# Editing a nanobody against sterol carrier protein 2

The target was sterol carrier protein 2 from the Culex pipiens complex: MSLKSDEVFAKIAKRLENIDPANRQVQQVYKFRITKDGKVVKNWVMDLKAVKLTESDGDAEATLIMDDEIMFAIGTGAMPAKEAMAQDKMEVEGQVELIFLLEPFIASLK

The starting nanobody, numbered sequentially rather than by an antibody scheme: QVQLVESGGGLVQAGGSLRLSCAASGSIDNILYMGWYRQAPGKQRELVAAISILGMILYADSVKGRFTLSRDNAKNTVYLQMNSLKPEDTAVYYCNVRINGPYWGQGTQVTVSS

The predicted pose of the binder on its target:
Amino acid sequence: MSLKSDEVFAKIAKRLENIDPANRQVQQVYKFRITKDGKVVKNWVMDLKAVKLTESDGDAEATLIMDDEIMFAIGTGAMPAKEAMAQDKMEVEGQVELIFLLEPFIASLK
Amino acid sequence: QVQLVESGGGLVQAGGSLRLSCAASGSIDNILYMGWYRQAPGKQRELVAAISILGMILYADSVKGRFTLSRDNAKNTVYLQMNSLKPEDTAVYYCNVRINGPYWGQGTQVTVSS
């Protein structure tokens, strides 16, 4: 299924190819669980230790859950991540504070 | 060399309110987030609420709607307004500041009597 958020994850994949290993700021494993009409339609694992993005429902230290349109809005800069969180449009599970380490990376995707 | 000054704990009856504050000073130019954790006897320390430098706020599900976190950026101070307190909120509350790694306050006791 082609999702709007697929564009955002393509940008993430490209960004990860260009990461300087000596300047890695975040070395955590995140999962993005993308929903549509309340149902999970795609999972991505962003492994910042191995510096790779995989379409997978694998293990992660923190999981971010949001609708496809919300992920697209965040990734394109149409909605700040703090707004999505404040409106309960993004949920975080696991070690939830790890989203704070990721916030600058997400903000830079524009 | 990070100093955290906590205040505002104490004893309160169920249904009451308390306001905690934590002021950070010292080598604090690169704070990523500030907030509060709590630890009840026999339990693991858990996140209560935290706010990032970019303004994202997280709350534990058990405190949403009852607790409000706010920040005074000029003073590097966070405040936790705790309303509708329950006996299960009884814990030591720790200020937490994340820079390179976490820094912790000494803790302040909050006790909610039934």
């Amino acid at each position: 299924m082609s999702l709007k958020s697929d564009e955002v994850f393509a940008k993430i994949a490209k960004r990860l190819e260009n990461i300087d290993p000596a300047n890695r700021q975040v070395q955590q494993v995140y999962k993005f669980r993308i929903t549509k009409d309340g149902k999970v339609v795609k999972n991505w694992v962003m492994d910042l230790k191995a510096v790779k993005l995989t379409e997978s429902d694998g293990d992660a230290e923190a999981t971010l859950i949001m609708d496809d349109e919300i992920m697209f809005a965040i990734g394109t800069g149409a909605m700040p991540a703090k707004e999505a969180m404040a409106q309960d449009k993004m949920e975080v599970e696991g070690q939830v504070e790890l989203i704070f380490l990721l916030e600058p990376f997400i903000a830079s995707l524009k | 060399q990070v100093q955290l000054v906590e205040s505002g704990g104490g004893l309160v009856q169920a249904g009451g309110s308390l306001r905690l504050s934590c002021a950070a000073s010292g080598s604090i130019d690169n704070i990523l987030y500030m907030g509060w954790y709590r630890q009840a006897p026999g339990k693991q320390r858990e996140l209560v609420a935290a706010i990032s430098i970019l303004g994202m706020i997280l709350y534990a599900d058990s405190v949403k709607g009852r607790f409000t976190l706010s920040r005074d950026n000029a003073k590097n101070t966070v405040y936790l307004q705790m309303n509708s307190l329950k006996p299960e909120d009884t814990a030591v509350y720790y200020c937490n500041v994340r820079i390179n790694g976490p820094y912790w306050g000494q803790g302040t006791q909050v006790t909610v009597s039934s």

Every structure and binding outcome here was computed, and nothing was measured.

1. The first edit, L32A, shortened a CDR1 leucine that only grazed target L101. The binder carrying it was predicted to underperform the reference, meaning the best design so far, here the starting nanobody. A32 still grazed L101 and binder Y37 gained a hydrogen bond to target E97, but binder A50 lost target F100, and binder M56 lost target A81 and I99. The leucine may have helped seat CDR2 indirectly, and it was kept.

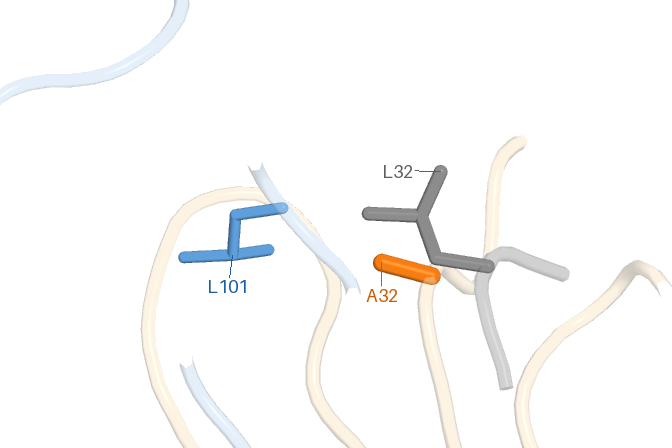
L32A beside target L101, with the old side chain gray, the new one orange and the target residue blue. Dashes in these pictures mark polar contacts in a single prediction; the text follows the consensus of the predictions, so the two can differ.

2. L54Y and M56F put two aromatic rings into CDR2. L54 had rested against target E103, while M56 reached target A81, K82, M85, I99, F100 and E103. Predicted binding deteriorated sharply versus the reference, and the nanobody could not be placed reliably. A rigid ring may fit poorly where flexible methionine lay between helices, but either edit could have been responsible.

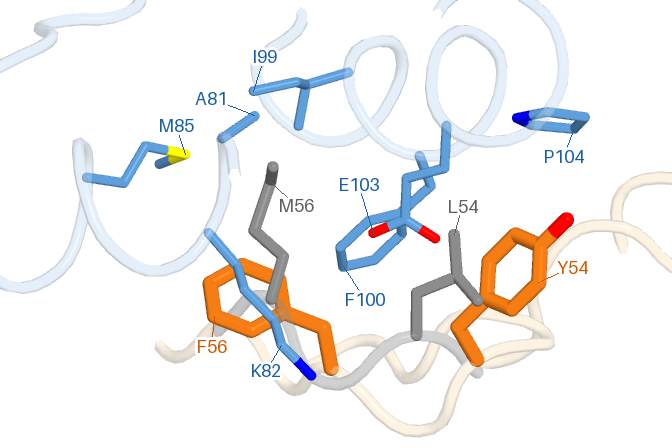
L54Y and M56F with target A81, K82, M85, I99, F100, E103 and P104.

3. M56Y replaced the same methionine, and L58R replaced a CDR2 leucine lying against target V96 and F100. This variant was expected to bind far more weakly than the reference. Again no trustworthy pose emerged. Bulk at 56 and a charge against the hydrophobic surface at 58 were both plausible causes.

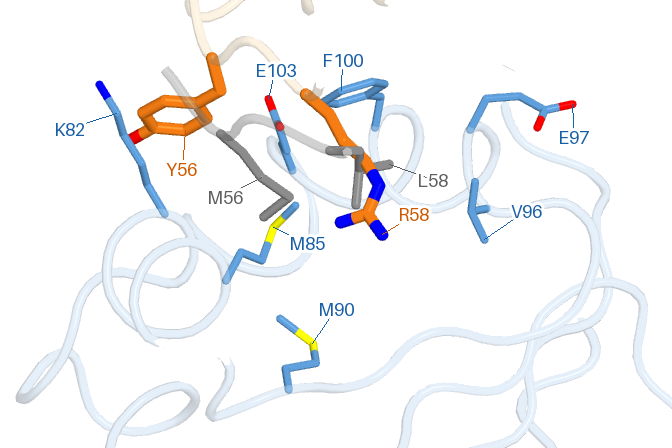
M56Y and L58R with target K82, M85, M90, V96, E97, F100 and E103.

4. I53S exchanged a CDR2 isoleucine with no persistent target contact for a small polar residue. Introducing it lowered predicted affinity relative to the reference. S53 brushed target E103 and binder Y37 hydrogen-bonded to target E97, but binder A50 lost target F100, binder M56 lost E103, and the salt bridge from framework K64 to target D88 disappeared. Such scattered losses suggested a shift in how the nanobody sat.

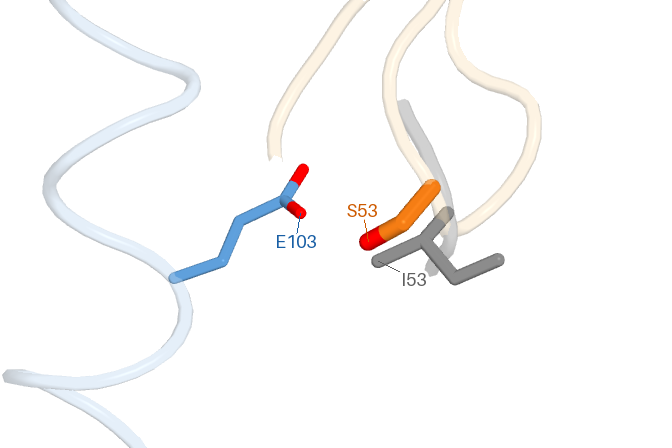
I53S beside target E103.

5. Y33M replaced a CDR1 tyrosine that lay against target E97 and F100. The binder carrying it was predicted to outperform the reference, and took its place. M33 kept both partners, the backbone of binder N30 hydrogen-bonded to target Q25, and binder L32 settled against target Q25 and P104, although binder M56 lost target A81, I99 and E103. In this setting, the more pliable side chain may have let CDR1 approach more closely.

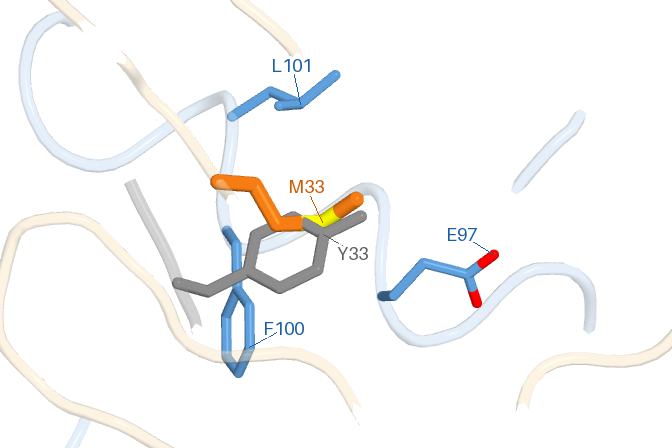
Y33M with target E97, F100 and L101.

6. L32A was tried on the Y33M reference, where L32 touched target Q25, L101 and P104. Computed binding fell steeply, and no dependable pose was found. The penalty was greater than in trial 1, probably because the leucine now made packing contacts that alanine was too short to supply.

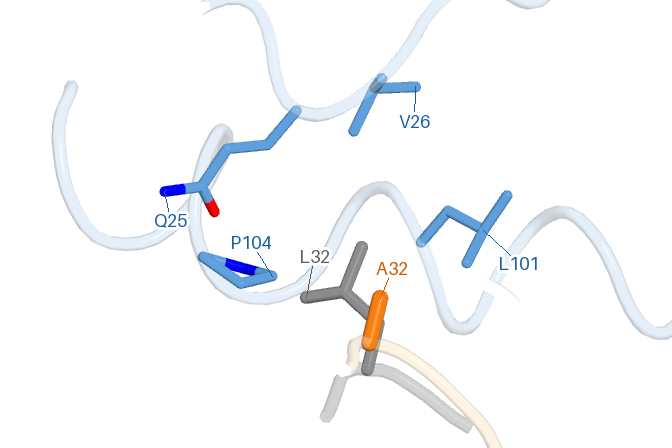
L32A with target Q25, V26, L101 and P104.

7. S52G and G101E came together. In CDR2, S52 had leaned on target F100 and hydrogen-bonded to target E103, while G101 in CDR3 had no lasting contact. The variant was expected to bind more strongly than the reference, and both edits were carried forward. G52 only skimmed F100 and E103, but the backbones of binder I53 and G55 now hydrogen-bonded to E103, and I53 met target P104. The CDR1 contacts gained in trial 5 were lost, and binder E101 found no steady partner. Removing the serine side chain plausibly let the E103 carboxylate reach the loop's backbone amides, though neither edit was tested alone.

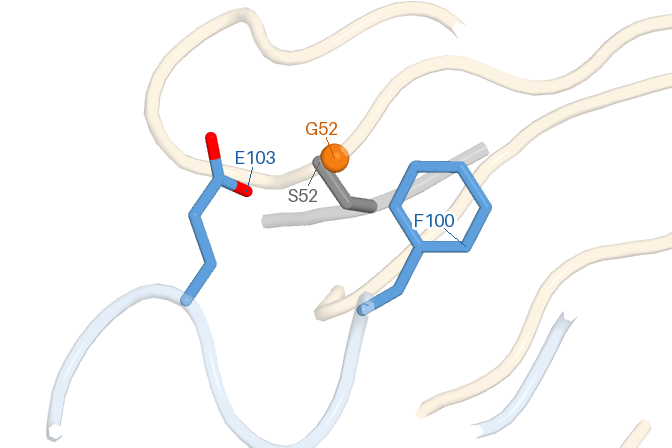
S52G with target F100 and E103.

8. A50I enlarged a CDR2 alanine that sat against target F100. Introducing it left predicted affinity about level with the reference, and it was not adopted. I50 touched target E97 as well as F100, and binder N30 and L32 recovered their contacts from trial 5. There seemed to be room for isoleucine, but the added contacts brought no clear benefit.

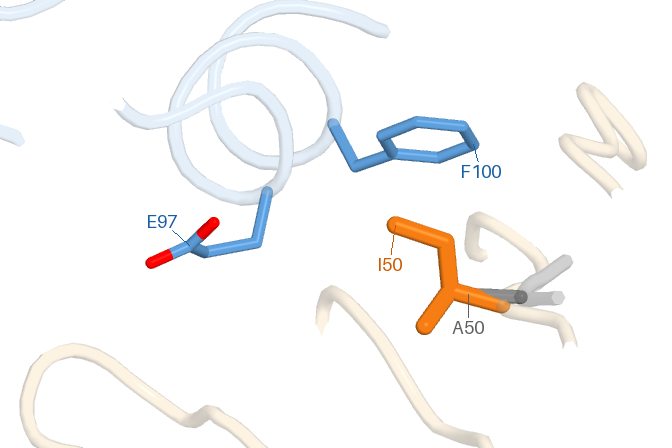
A50I with target E97 and F100.

9. I51Y changed a CDR2 residue in only glancing contact with target F100. The binder carrying it was predicted to underperform the reference by a wide margin. Y51 still hardly reached F100, binder N100 gained target Q25, and binder K64 lost its salt bridge to target D88. This position usually faces into a nanobody's own core, so tyrosine may have disturbed the support beneath CDR2.

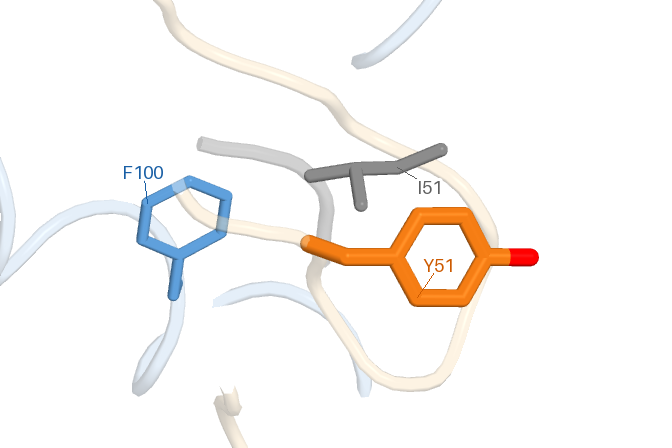
I51Y beside target F100.

10. A50Y put an aromatic ring in place of the alanine against target F100. Modelled binding deteriorated greatly versus the reference. Y50 contacted target E97 and F100, as isoleucine had, and binder M33 gained target L101, so the contacts did not explain the drop. The ring may have been too large to fit without strain.

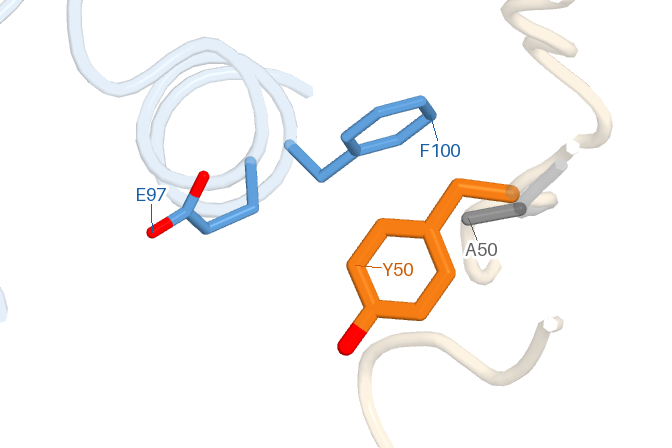
A50Y with target E97 and F100.

11. M33Y restored the original tyrosine, replacing a methionine that by now rested only on target F100. This variant was expected to bind more strongly and became the reference, retaining S52G and G101E. Y33 touched both E97 and F100 on the target. The preference of trial 5 had reversed, perhaps because methionine no longer reached E97 or held CDR1 close once the two intervening edits were present.

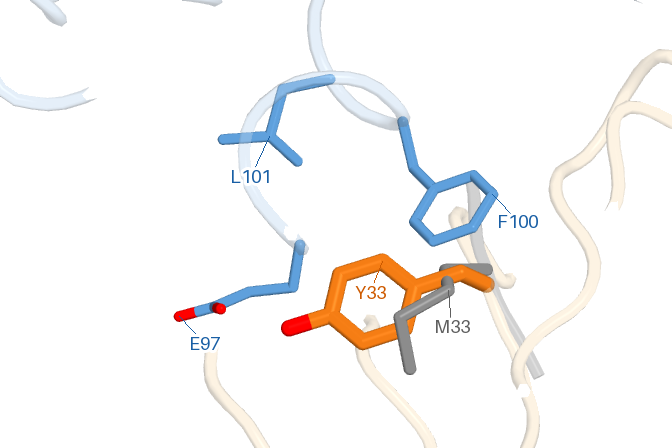
M33Y with target E97, F100 and L101.

12. I53S was tried again, now that I53 touched target P104 and hydrogen-bonded through its backbone to target E103. The edit kept predicted affinity about the same, and the reference stood. S53 lost P104 but preserved the hydrogen bond. With the loop held through its backbone, this side chain probably mattered less than in trial 4.

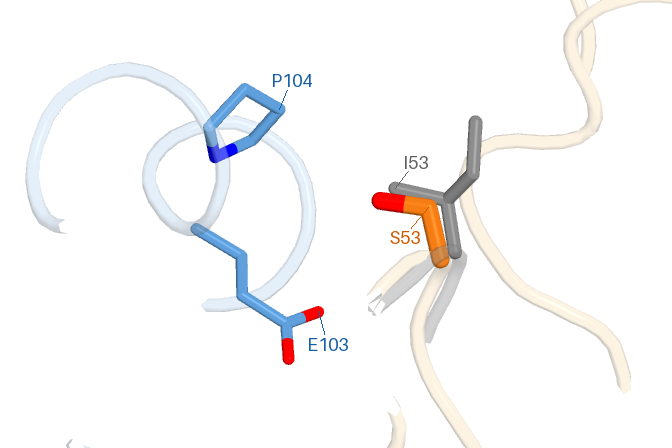
I53S with target E103 and P104.

13. G52R put a long, charged side chain on the glycine that skimmed target F100 and E103. The binder carrying it was predicted to fall far short of the reference, and its placement was uncertain. Although arginine could in principle pair with E103, it more likely crowded the space where that glutamate met the loop.

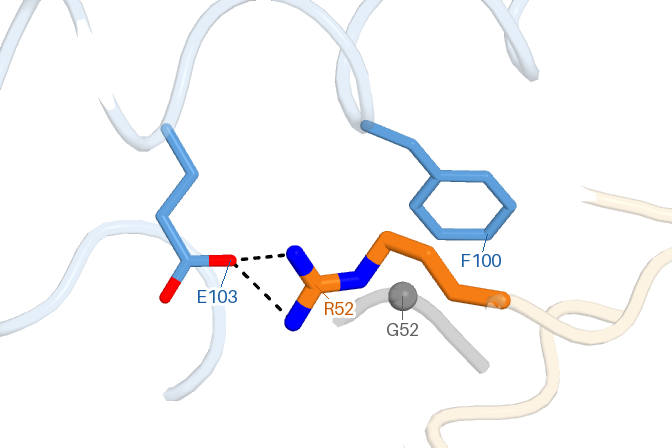
G52R with target F100 and E103.

14. I53G removed the side chain touching target P104, and R98Y replaced a CDR3 arginine lying against target L101. Predicted binding worsened greatly versus the reference. G53 kept the backbone hydrogen bond to target E103, and Y98 still met L101. Losing P104 had been tolerated in trial 12, so the contacts offered little explanation. Consecutive glycines may have loosened CDR2, or the arginine's charge may have mattered near this acidic surface.

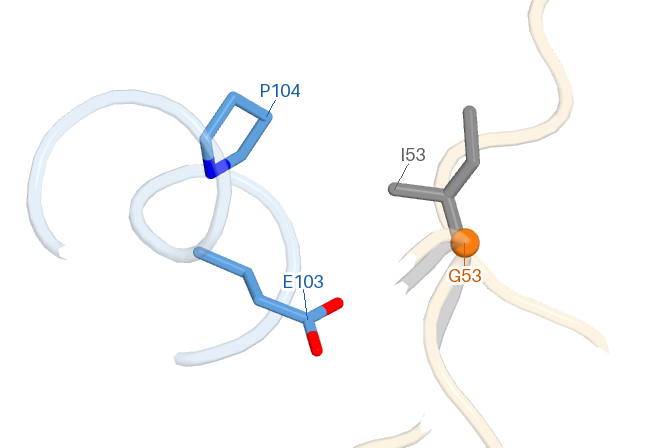
I53G with target E103 and P104.

15. Y33V shortened the residue spanning target E97 and F100, while L54Y enlarged one that lay against target E103 and hydrogen-bonded to it through the backbone. The variant was expected to bind much more weakly than the reference. V33 lost E97, whereas Y54 kept both E103 interactions and added target P104 and A107. Valine's short reach was a plausible cause, but L54Y had also been in the unfavorable pair of trial 2 and was never tested alone.

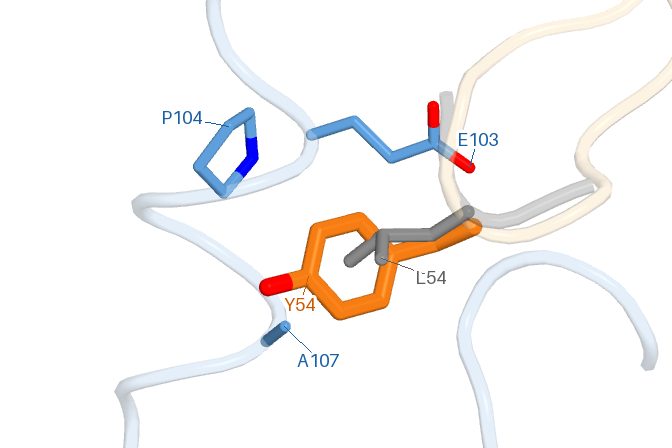
L54Y with target E103, P104 and A107.

16. A50I and G52Y enlarged the alanine against target F100 and the glycine lightly touching target F100 and E103. Introducing them sharply lowered predicted affinity relative to the reference. The nanobody took a different pose, with I50 against target E97, and Y52 hydrogen-bonded to the E97 backbone while contacting target F100 and L101. Since A50I had been neutral earlier, tyrosine at 52, alone or crowded by I50, probably displaced the loop.

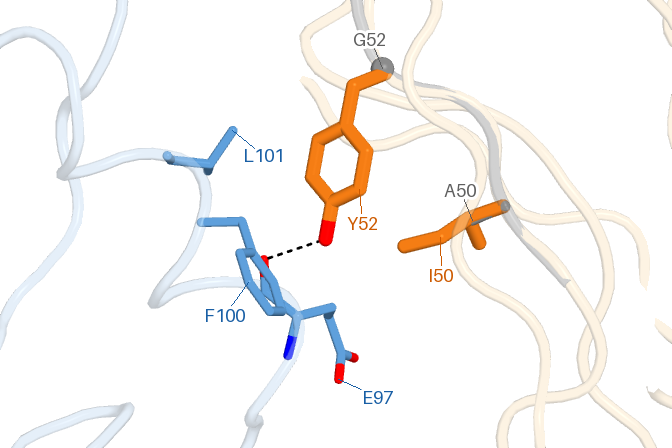
A50I and G52Y with target E97, F100 and L101, the old binder laid onto the new pose.

The best design was the reference from trial 11. It differed from the start only by S52G and G101E, had a confidently modelled interface, and was predicted to bind far better.

Its sequence: QVQLVESGGGLVQAGGSLRLSCAASGSIDNILYMGWYRQAPGKQRELVAAIGILGMILYADSVKGRFTLSRDNAKNTVYLQMNSLKPEDTAVYYCNVRINEPYWGQGTQVTVSS

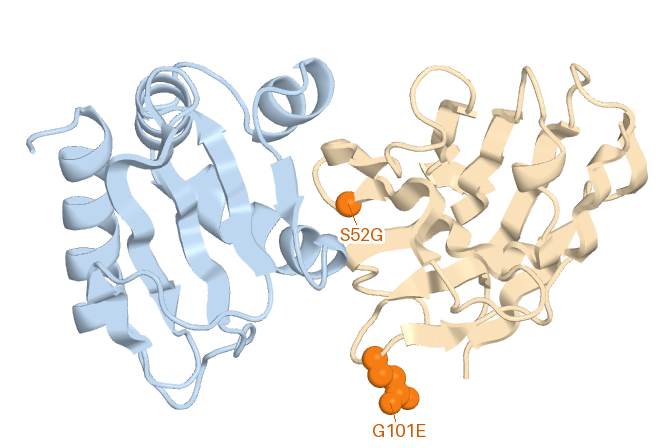
The whole final complex, with the target pale blue, the binder pale orange and the changed residues, S52G and G101E, as orange spheres.

The predictions favored a binder that surrounds target F100 with hydrophobic side chains and offers backbone to target E103. In the final model, binder Y33, A50, M56 and L58 all met F100. Flexible M56 also reached target A81, K82, M85 and I99, and L58 covered target M85, V92 and V96. The backbone of binder residues 53 to 56 hydrogen-bonded to E103, with glycine at 52 apparently leaving room. Around this center, binder L32 and R98 touched target L101, binder L47 met target V96, and binder K64 paired with target D88. Binder E101 accompanied G52 but had no evident interface role.

On the binder, the predictions favored leucine over alanine at 32, and tyrosine at 33 once G52 and E101 were present. In that setting they accepted alanine or isoleucine at 50 and isoleucine or serine at 53. They disfavored tyrosine at 50 or 51 and large residues at 52. Rings at 54, 56 or 98, arginine at 58, valine at 33 and glycine at 53 also fared badly, though only paired edits tested them. Extra contacts alone were a poor guide to predicted affinity, and an edit was worth retesting after its neighbors had changed.